The target is the RNase III domain of ribonuclease 3 from Wolbachia sp. subsp. Drosophila simulans.

Target sequence: NDAISKIIDYKFTNYAILEEALTHPSVNKRNSKNQIVSYERLEFLGDSVLNMVVSATLFKLFPEEKEGALAKRKTDLVCGNTIANVAKEIKLGSFIIMNNSERCNGGRCNLKNLENSLEALIGAIYIDGG

Starting binder, a nanobody numbered sequentially from its first residue: QVQLVESGGGVVQAGGSLRLSCAASGSTFFTNYVAWYRQAPGNVRRLVAAIIVILRTPNYEDSVRGRFTISRDNAENTVSLQMNSLKPEDTAIYYCNVFTLRIFRFRLYDSWGQGTQVTVSS

Backbone model:
């Protein structure tokens, strides 16, 4: 928990949602209310949060650029490869919770897992603290 | 509110180097970017370099690309601008800028330092 808080520069108050954001679907986990506790729904939310944050940033940084130019910049910045590389840089793979089969097949270095988990983490941070 | 303190400005000969530093207090998770701007006499304030925080992506004005490097130190909560191969046209007041979006409040916080003078003599 302290290790993950350091690499993302955010300290969670709801640890259950942090665990959910770090849980790969291969775990196939459900809570006592039969709700899925892996990162897919948080990833869905996190994609929207990431796009909004990047759009606001570009709007502020490039006030003389037209919408088409801003859209191109955003597309280049939020592509899956860029997001996966950020996740690699912060070593997020070591924190992802997965079953033995996924782990043995290189799940911690899988670019799609890295991308999805980082987006889920962004979604979780939004829910936990906005 | 974020408070910003700049340091490192001064007078240097053309071809020289300076390192500007900006210490931030009160930073939040959703700091969207940290940036350096500059304003030469008689001109508008213009972006020099920025880091898009969540993507860790630096951006540079064309005239400084390859000469200036923006960096961020999370441990010290500072942002720096390493300025190499300085030219007289780089003479300006340099300002640190932090932009924060508080999503739940739909509020944009735009914080500026007081500025630090950089003078490049020929």
């Amino acid at each position: 928990n302290d290790a993950i808080s350091k690499i993302i520069d955010y300290k969670f108050t709801n640890y259950a949602i942090l665990e959910e954001a770090l849980t790969h679907p291969s775990v196939n986990k459900r809570n006592s209310k039969n709700q899925i506790v892996s990162y897919e729904r948080l990833e869905f939310l996190g994609d929207s949060v990431l796009n909004m944050v990047v759009s606001a940033t570009l709007f502020k940084l490039f006030p003389e650029e037209k919408e088409g130019a801003l859209a191109k910049r955003k597309t280049d910045l939020v592509c899956g490869n860029t997001i996966a590389n950020v996740a690699k840089e912060i070593k997020l793979g070591s924190f992802i919770i997965m079953n033995n089969s996924e782990r043995c097949n290189g799940g911690r270095c899988n670019l799609k897992n890295l991308e999805n988990s980082l987006e889920a983490l962004i979604g979780a941070i939004y829910i936990d603290g906005g | 509110q974020v408070q910003l303190v700049e340091s490192g400005g001064g007078v240097v000969q053309a071809g020289g180097s300076l390192r500007l530093s900006c210490a931030a207090s009160g930073s939040t998770f959703f700091t969207n970017y940290v940036a350096w701007y500059r304003q030469a006499p008689g001109n508008v304030r213009r972006l020099v370099a920025a880091i898009i925080v969540i993507l860790r992506t630096p951006n540079y004005e064309d005239s400084v690309r390859g000469r200036f490097t923006i960096s961020r130190d999370n441990a010290e909560n500072t942002v720096s601008l390493q300025m190499n191969s300085l030219k007289p046209e780089d003479t300006a007041i340099y300002y640190c800028n932090v932009f924060t979006l508080r999503i739940f409040r739909f509020r944009l916080y735009d914080s500026w330092g007081q500025g630090t003078q950089v003078t490049v003599s020929s």

Every structure and every binding outcome described here is computed, not measured in a laboratory.

Problem: In the first trial, the mutation is F104->R. Is the F104->R variant a stronger binder than the parent, meaning the best design so far?

Solution: Yes, it is predicted to be stronger, and it becomes the new parent. Position 104 sits in CDR3 of the binder. The original F104 packs only on the target's G130, a residue with no side chain to offer a large aromatic ring. In the model, R104 packs on the target's Y126 instead and hydrogen bonds to the backbone of the target's Y126 and I127. A likely reason for the gain is that arginine is long and polar enough to use exposed backbone that phenylalanine cannot hydrogen bond to.

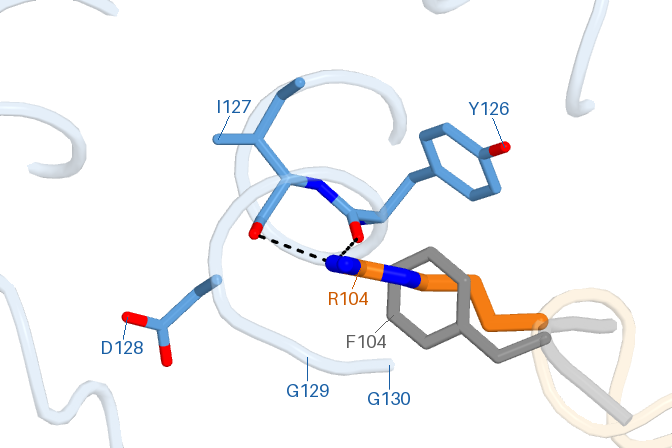
F104->R on the binder, with the old side chain in gray, the new one in orange and the target's Y126, I127, D128, G129 and G130 in blue. Only one of the repeated predictions is pictured each time, with dashes for its possible hydrogen bonds; the description keeps to bonds found in a majority of the models.

Problem: The next trial makes the mutation I103->V. Would you be so kind as to tell me whether this variant binds the target more tightly or more loosely than the parent does?

Solution: Neither; it is predicted to bind about as well, and the parent stays as it was. I103 is R104's neighbor in CDR3, and it packs on the target's M52 and Y126. V103 packs on the same two residues. Valine is only slightly smaller than isoleucine and just as greasy, which probably explains why so little changes.

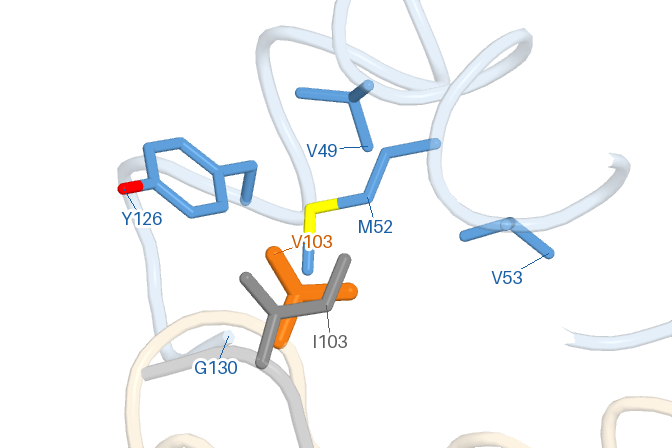
I103->V on the binder, beside the target's V49, M52, V53, Y126 and G130.

Problem: Here the mutation is I54->A. Following it, how does the binder compare with the parent in its binding to the target?

Solution: It is predicted to bind much worse, and the parent is kept. I54 lies in CDR2 and packs on the target's L50 and I122, both hydrophobic. With A54, the modelling no longer settles on a trustworthy arrangement of the two proteins, so there are no new contacts to compare. The plausible reading is that alanine is too small to fill the space isoleucine occupies against those two residues.

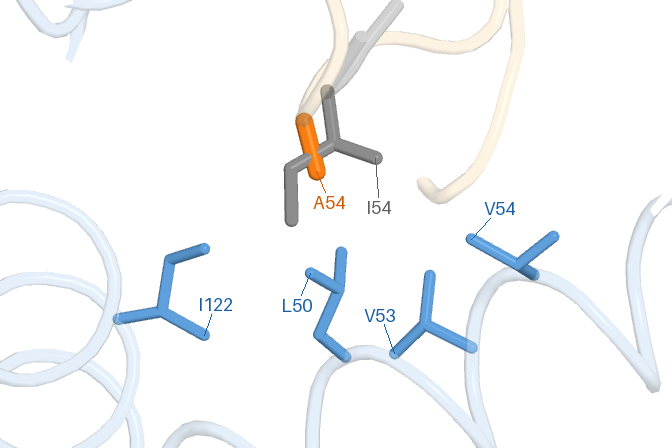
I54->A on the binder, beside the target's L50, V53, V54 and I122.

Problem: This trial turns to the other end of CDR3 with the mutation F99->L. Is the F99->L variant a stronger binder than the parent?

Solution: No, it is predicted to be weaker, so the parent is unchanged. In the parent, F99 packs on the target's A56 and K60. L99 still packs on K60 but loses A56. Leucine is hydrophobic too, but it is smaller and has no aromatic ring, and that ring may be what lets position 99 cover both residues.

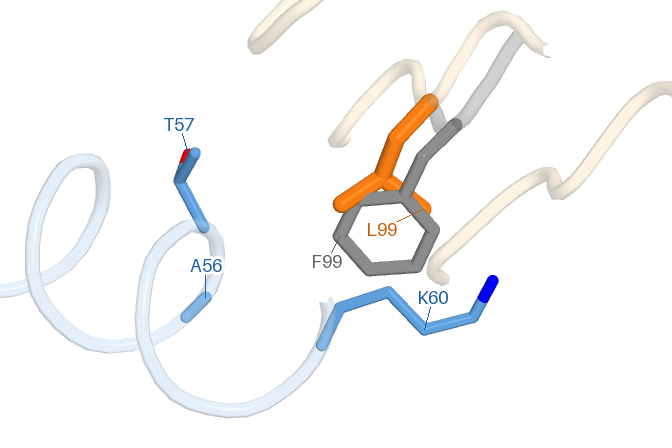
F99->L on the binder, beside the target's A56, T57 and K60.

Problem: The same position is tried again, now with the mutation F99->I. Does this variant bind the target more tightly or more loosely than the parent, if you would be so kind?

Solution: Much more loosely, according to the prediction, and the parent stays in place. F99 has the same starting contacts as before, with the target's A56 and K60. For I99 the model finds no reliable way of docking the binder, so its contacts cannot be read. Like leucine, isoleucine lacks the aromatic ring, which fits the idea that the ring matters here. Why isoleucine fares so much worse than leucine is not something the contacts can answer.

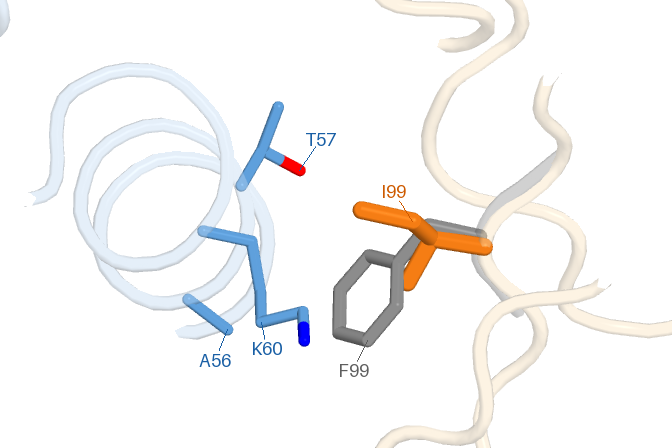
F99->I on the binder, with the variant laid onto the earlier design's pose, beside the target's A56, T57 and K60.

Problem: Two mutations come together in this trial, R104->F and D110->E, both in CDR3. Following them, how does the binder compare with the parent in its binding to the target?

Solution: It is predicted to bind worse, and neither mutation is carried forward. R104->F undoes the first trial's change: the hydrogen bonds to the backbone of the target's Y126 and I127 disappear, leaving F104 to pack on Y126 and G130. At position 110, the glutamate keeps the aspartate's salt bridge with the target's K60 and packs on it as well. Elsewhere, the binder's F29 no longer packs on the target's Y10. The first trial already showed phenylalanine predicted as the weaker choice at 104, so that reversal could account for the loss. What D110->E does by itself remains unknown.

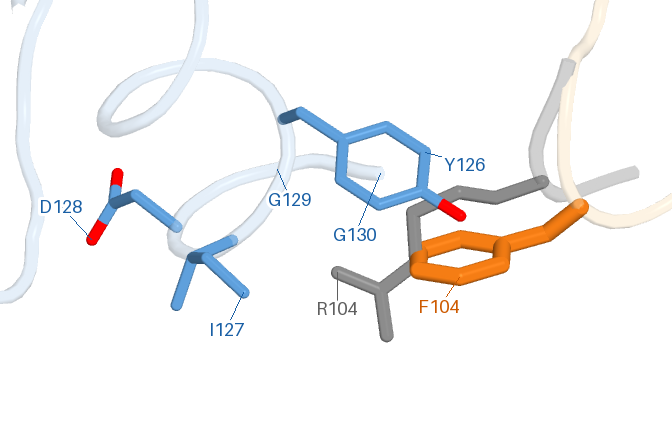
R104->F on the binder, from the variant that also carries D110->E, beside the target's Y126, I127, D128, G129 and G130.

Problem: Back in CDR2, the mutation is I54->F. Is the I54->F variant a stronger binder than the parent?

Solution: No, it is predicted to be weaker, and the parent keeps I54. The new F54 holds on to the target's L50 and I122 and adds L118, so it gains a contact of its own. Meanwhile, the binder's neighboring L55 stops packing on the target's V54. Since alanine also fails here, the size of isoleucine seems to suit this spot, and the larger phenylalanine may disturb its surroundings.

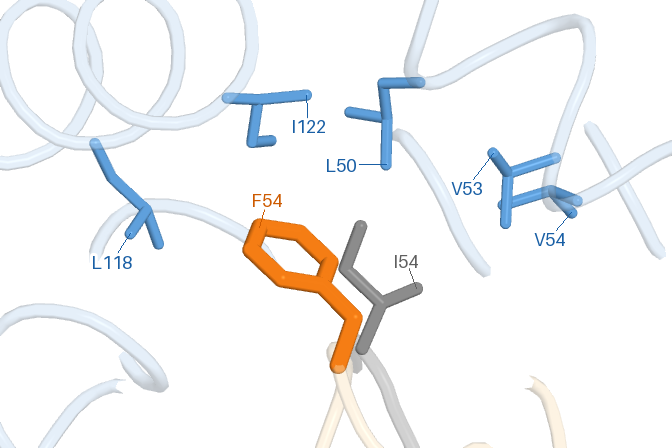
I54->F on the binder, beside the target's L50, V53, V54, L118 and I122.

Problem: This trial pairs two mutations in CDR1, F30->W and T31->S. Would you be so kind as to say whether the variant binds the target more tightly or more loosely than the parent?

Solution: More tightly, by prediction, and both mutations enter the new parent. F30 packs on the target's G130. W30 packs on the target's I125 and hydrogen bonds to the backbone of the target's I8. Residue 31 has no steady contact with the target before or after. Around them, the binder's S27 gains a hydrogen bond to the target's D9, F29 trades Y10 for I8, and I54 adds V53, while R56 no longer packs on I90. Tryptophan can both pack and hydrogen bond through its side chain, a probable advantage over phenylalanine, though the pair was never separated.

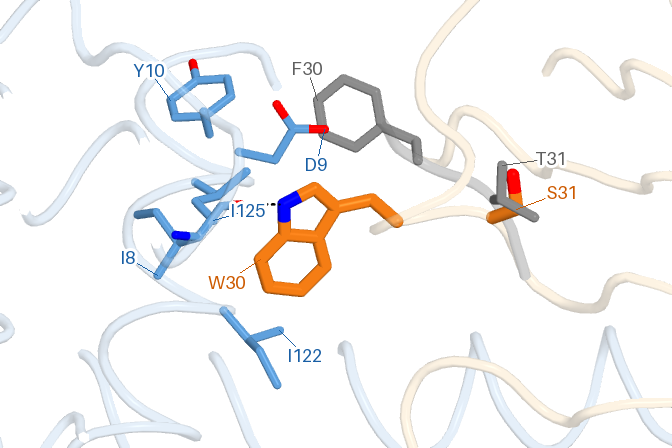
F30->W and T31->S on the binder, with the old binder laid onto the new pose, beside the target's I8, D9, Y10, I122 and I125.

Problem: Another CDR1 pair follows, S27->K and Y33->R. How does the binder now compare with the parent in its binding to the target?

Solution: It is predicted to bind far worse, and the parent stands. In the parent, S27 hydrogen bonds to the target's D9, while Y33 packs on the target's T57, K60 and L61 and hydrogen bonds to K60. With both mutations in place, no dependable complex is predicted, so neither new side chain can be assigned a contact. One suspect is R33, which would bring a positive charge toward the positively charged K60. The two changes were made together, however, so the blame cannot be divided.

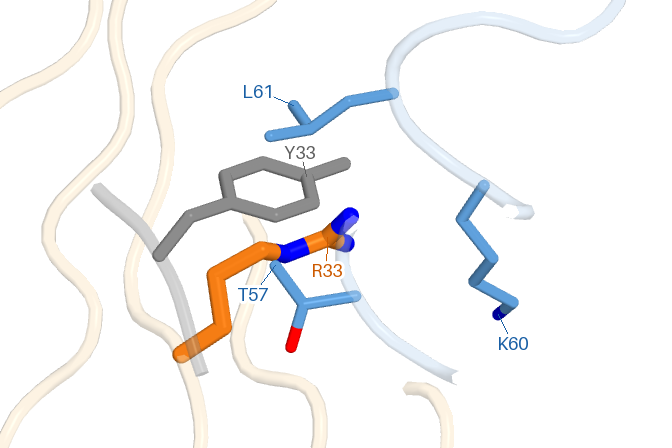
Y33->R on the binder, from the variant that also carries S27->K, beside the target's T57, K60 and L61.

Problem: The mutation in this trial is F29->S, also in CDR1. Is the F29->S variant a stronger binder than the parent?

Solution: Yes, the prediction makes it stronger, and S29 joins the new parent. F29 packs on the target's I8 and D9. S29 gives up I8 but still packs on D9 and gains a hydrogen bond to it. D9 is acidic, so a small polar side chain is probably better company for it than a greasy ring.

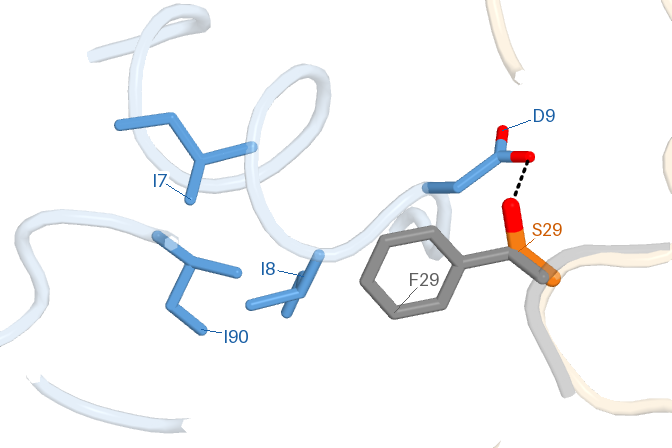
F29->S on the binder, beside the target's I7, I8, D9 and I90.

Problem: Now the binder's own T57, in CDR2, is changed by T57->S. Does the variant bind the target more tightly or more loosely than the parent, would you say?

Solution: Neither; the two are predicted to bind about equally well, and the parent is left alone. The binder's T57 packs on the target's L77, and S57 makes only slight contact there. Serine lacks threonine's methyl group, which explains the thinner contact. That contact seems to contribute little to the predicted binding.

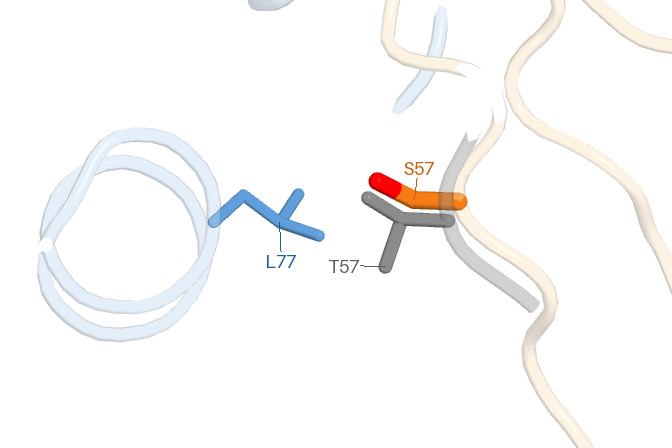
T57->S on the binder, beside the target's L77.

Problem: Position 103 in CDR3 returns with a much larger change, I103->W. Following this mutation, how does the binder compare with the parent in its binding to the target?

Solution: It is predicted to bind better, and W103 is carried forward in the new parent. I103 packs on the target's M52 and Y126. W103 lets go of M52 but keeps Y126 and adds V49, V53, I122, I125 and G130. The binder's N32 also comes to pack on the target's T57. The likely reason is size: a broad aromatic side chain can cover much more of this mostly hydrophobic patch than isoleucine or the similar valine.

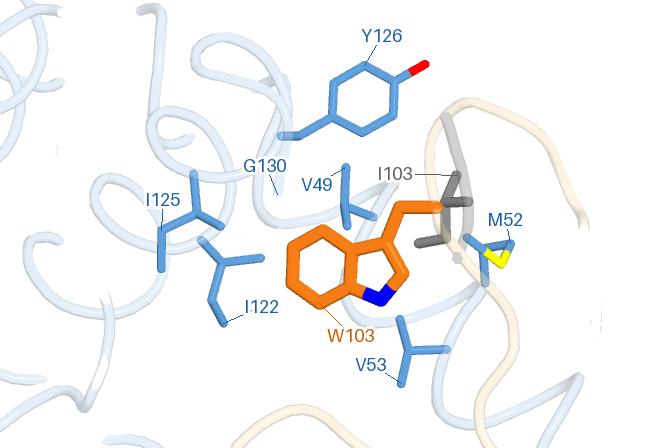
I103->W on the binder, beside the target's V49, M52, V53, I122, I125, Y126 and G130.

Problem: This trial combines Y33->Q in CDR1 with F99->G in CDR3. Is the double variant a stronger binder than the parent?

Solution: No, it is predicted to be much weaker, and the parent is retained. Y33 packs on the target's T57, K60 and L61 and hydrogen bonds to K60; Q33 keeps only the packing on T57. F99 packs on K60, and G99, with no side chain, hardly reaches it. The binder's S27 and S29 also lose their contacts with the target's D9. Losing two aromatic side chains near K60 probably hurts, but the trial cannot say which loss costs more.

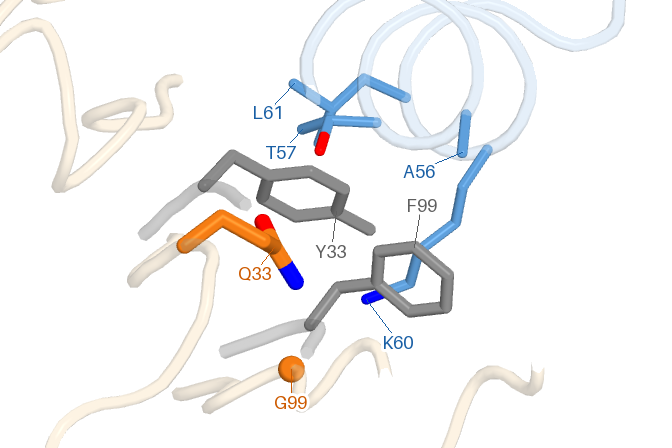
Y33->Q and F99->G on the binder, beside the target's A56, T57, K60 and L61.

Problem: In CDR2, the mutation is A50->M. Does this variant bind the target more tightly or more loosely than the parent, if I may ask?

Solution: Far more loosely, the prediction says, so A50 stays. Both A50 and M50 pack on the target's L61, so the direct contact does not explain the drop. The differences appear elsewhere: the binder's N32 loses its packing on the target's T57, I54 loses V53, and W103 loses G130. Perhaps the longer methionine needs room that is not there and shifts the binder slightly.

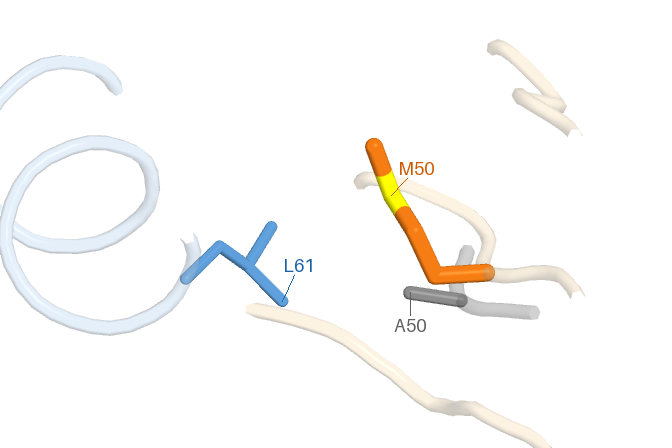
A50->M on the binder, beside the target's L61.

Problem: Also in CDR2, this trial makes the mutation R56->W. How does the binder compare with the parent in its binding to the target?

Solution: It is predicted to bind much worse, and the parent remains unchanged. R56 packs on the target's V86 and E89 and forms a salt bridge with E89. W56 keeps V86 and picks up I90, but the salt bridge is gone, and the binder's L55 no longer packs on the target's T82. Tryptophan carries no charge to pair with the acidic E89, which is the likeliest reason for the loss.

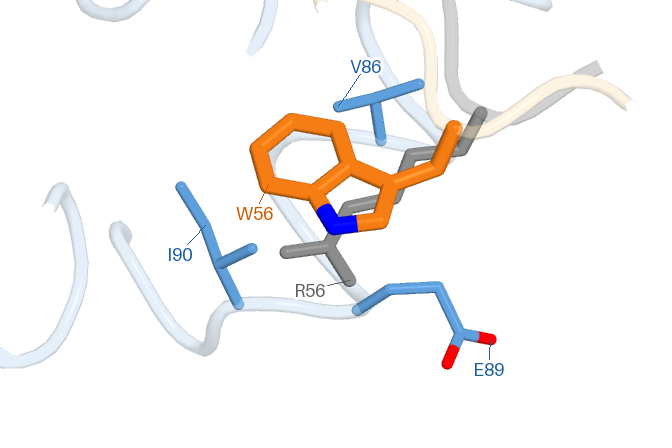
R56->W on the binder, beside the target's V86, E89 and I90.

That was the last trial. The overall best design is the parent that emerged from I103->W, carrying F29->S, F30->W, T31->S, I103->W and F104->R. It is predicted to bind far better than the starting binder.

Best design: QVQLVESGGGVVQAGGSLRLSCAASGSTSWSNYVAWYRQAPGNVRRLVAAIIVILRTPNYEDSVRGRFTISRDNAENTVSLQMNSLKPEDTAIYYCNVFTLRWRRFRLYDSWGQGTQVTVSS

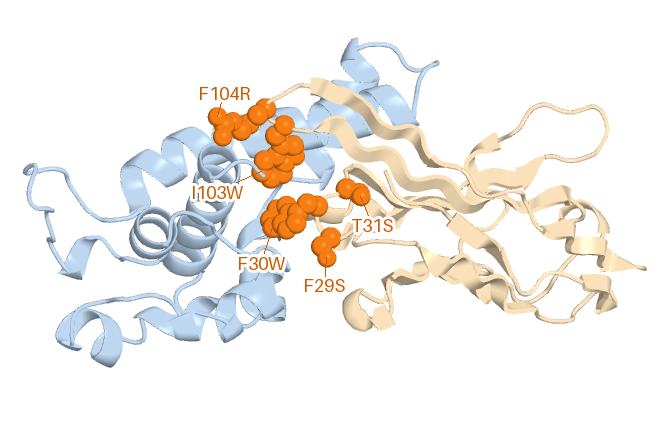
The whole complex of the best design, with the target in pale blue, the binder in pale orange and the side chains that differ from the start as orange spheres.

What does this target want from a binder? The predictions favor a greasy center with polar and charged contacts around it. At the center, binder position 103 does best with a broad aromatic side chain, tryptophan, over the target's V49, V53, I122, I125 and Y126. Beside it, position 54 favors isoleucine: alanine appears too small and phenylalanine too large. Position 50 should stay small, since methionine is predicted to cost a great deal there.

Around the target's K60, the predictions favor keeping F99 and Y33, along with D110 for its salt bridge. Leucine and isoleucine both fall short at 99. The evidence at 33 is less certain, because both of its mutations came with a partner.

At the edges, chemistry should match the target's charges and exposed backbone. Serine at 29 suits the acidic D9, arginine at 56 pairs with the acidic E89, and arginine at 104 reaches the backbone near I127. Tryptophan at 30 looks favorable against I8 and I125, though it was tested only together with T31->S. The things to avoid are trimming the aromatic residues near K60, giving up the charge that faces E89, and adding bulk at position 50.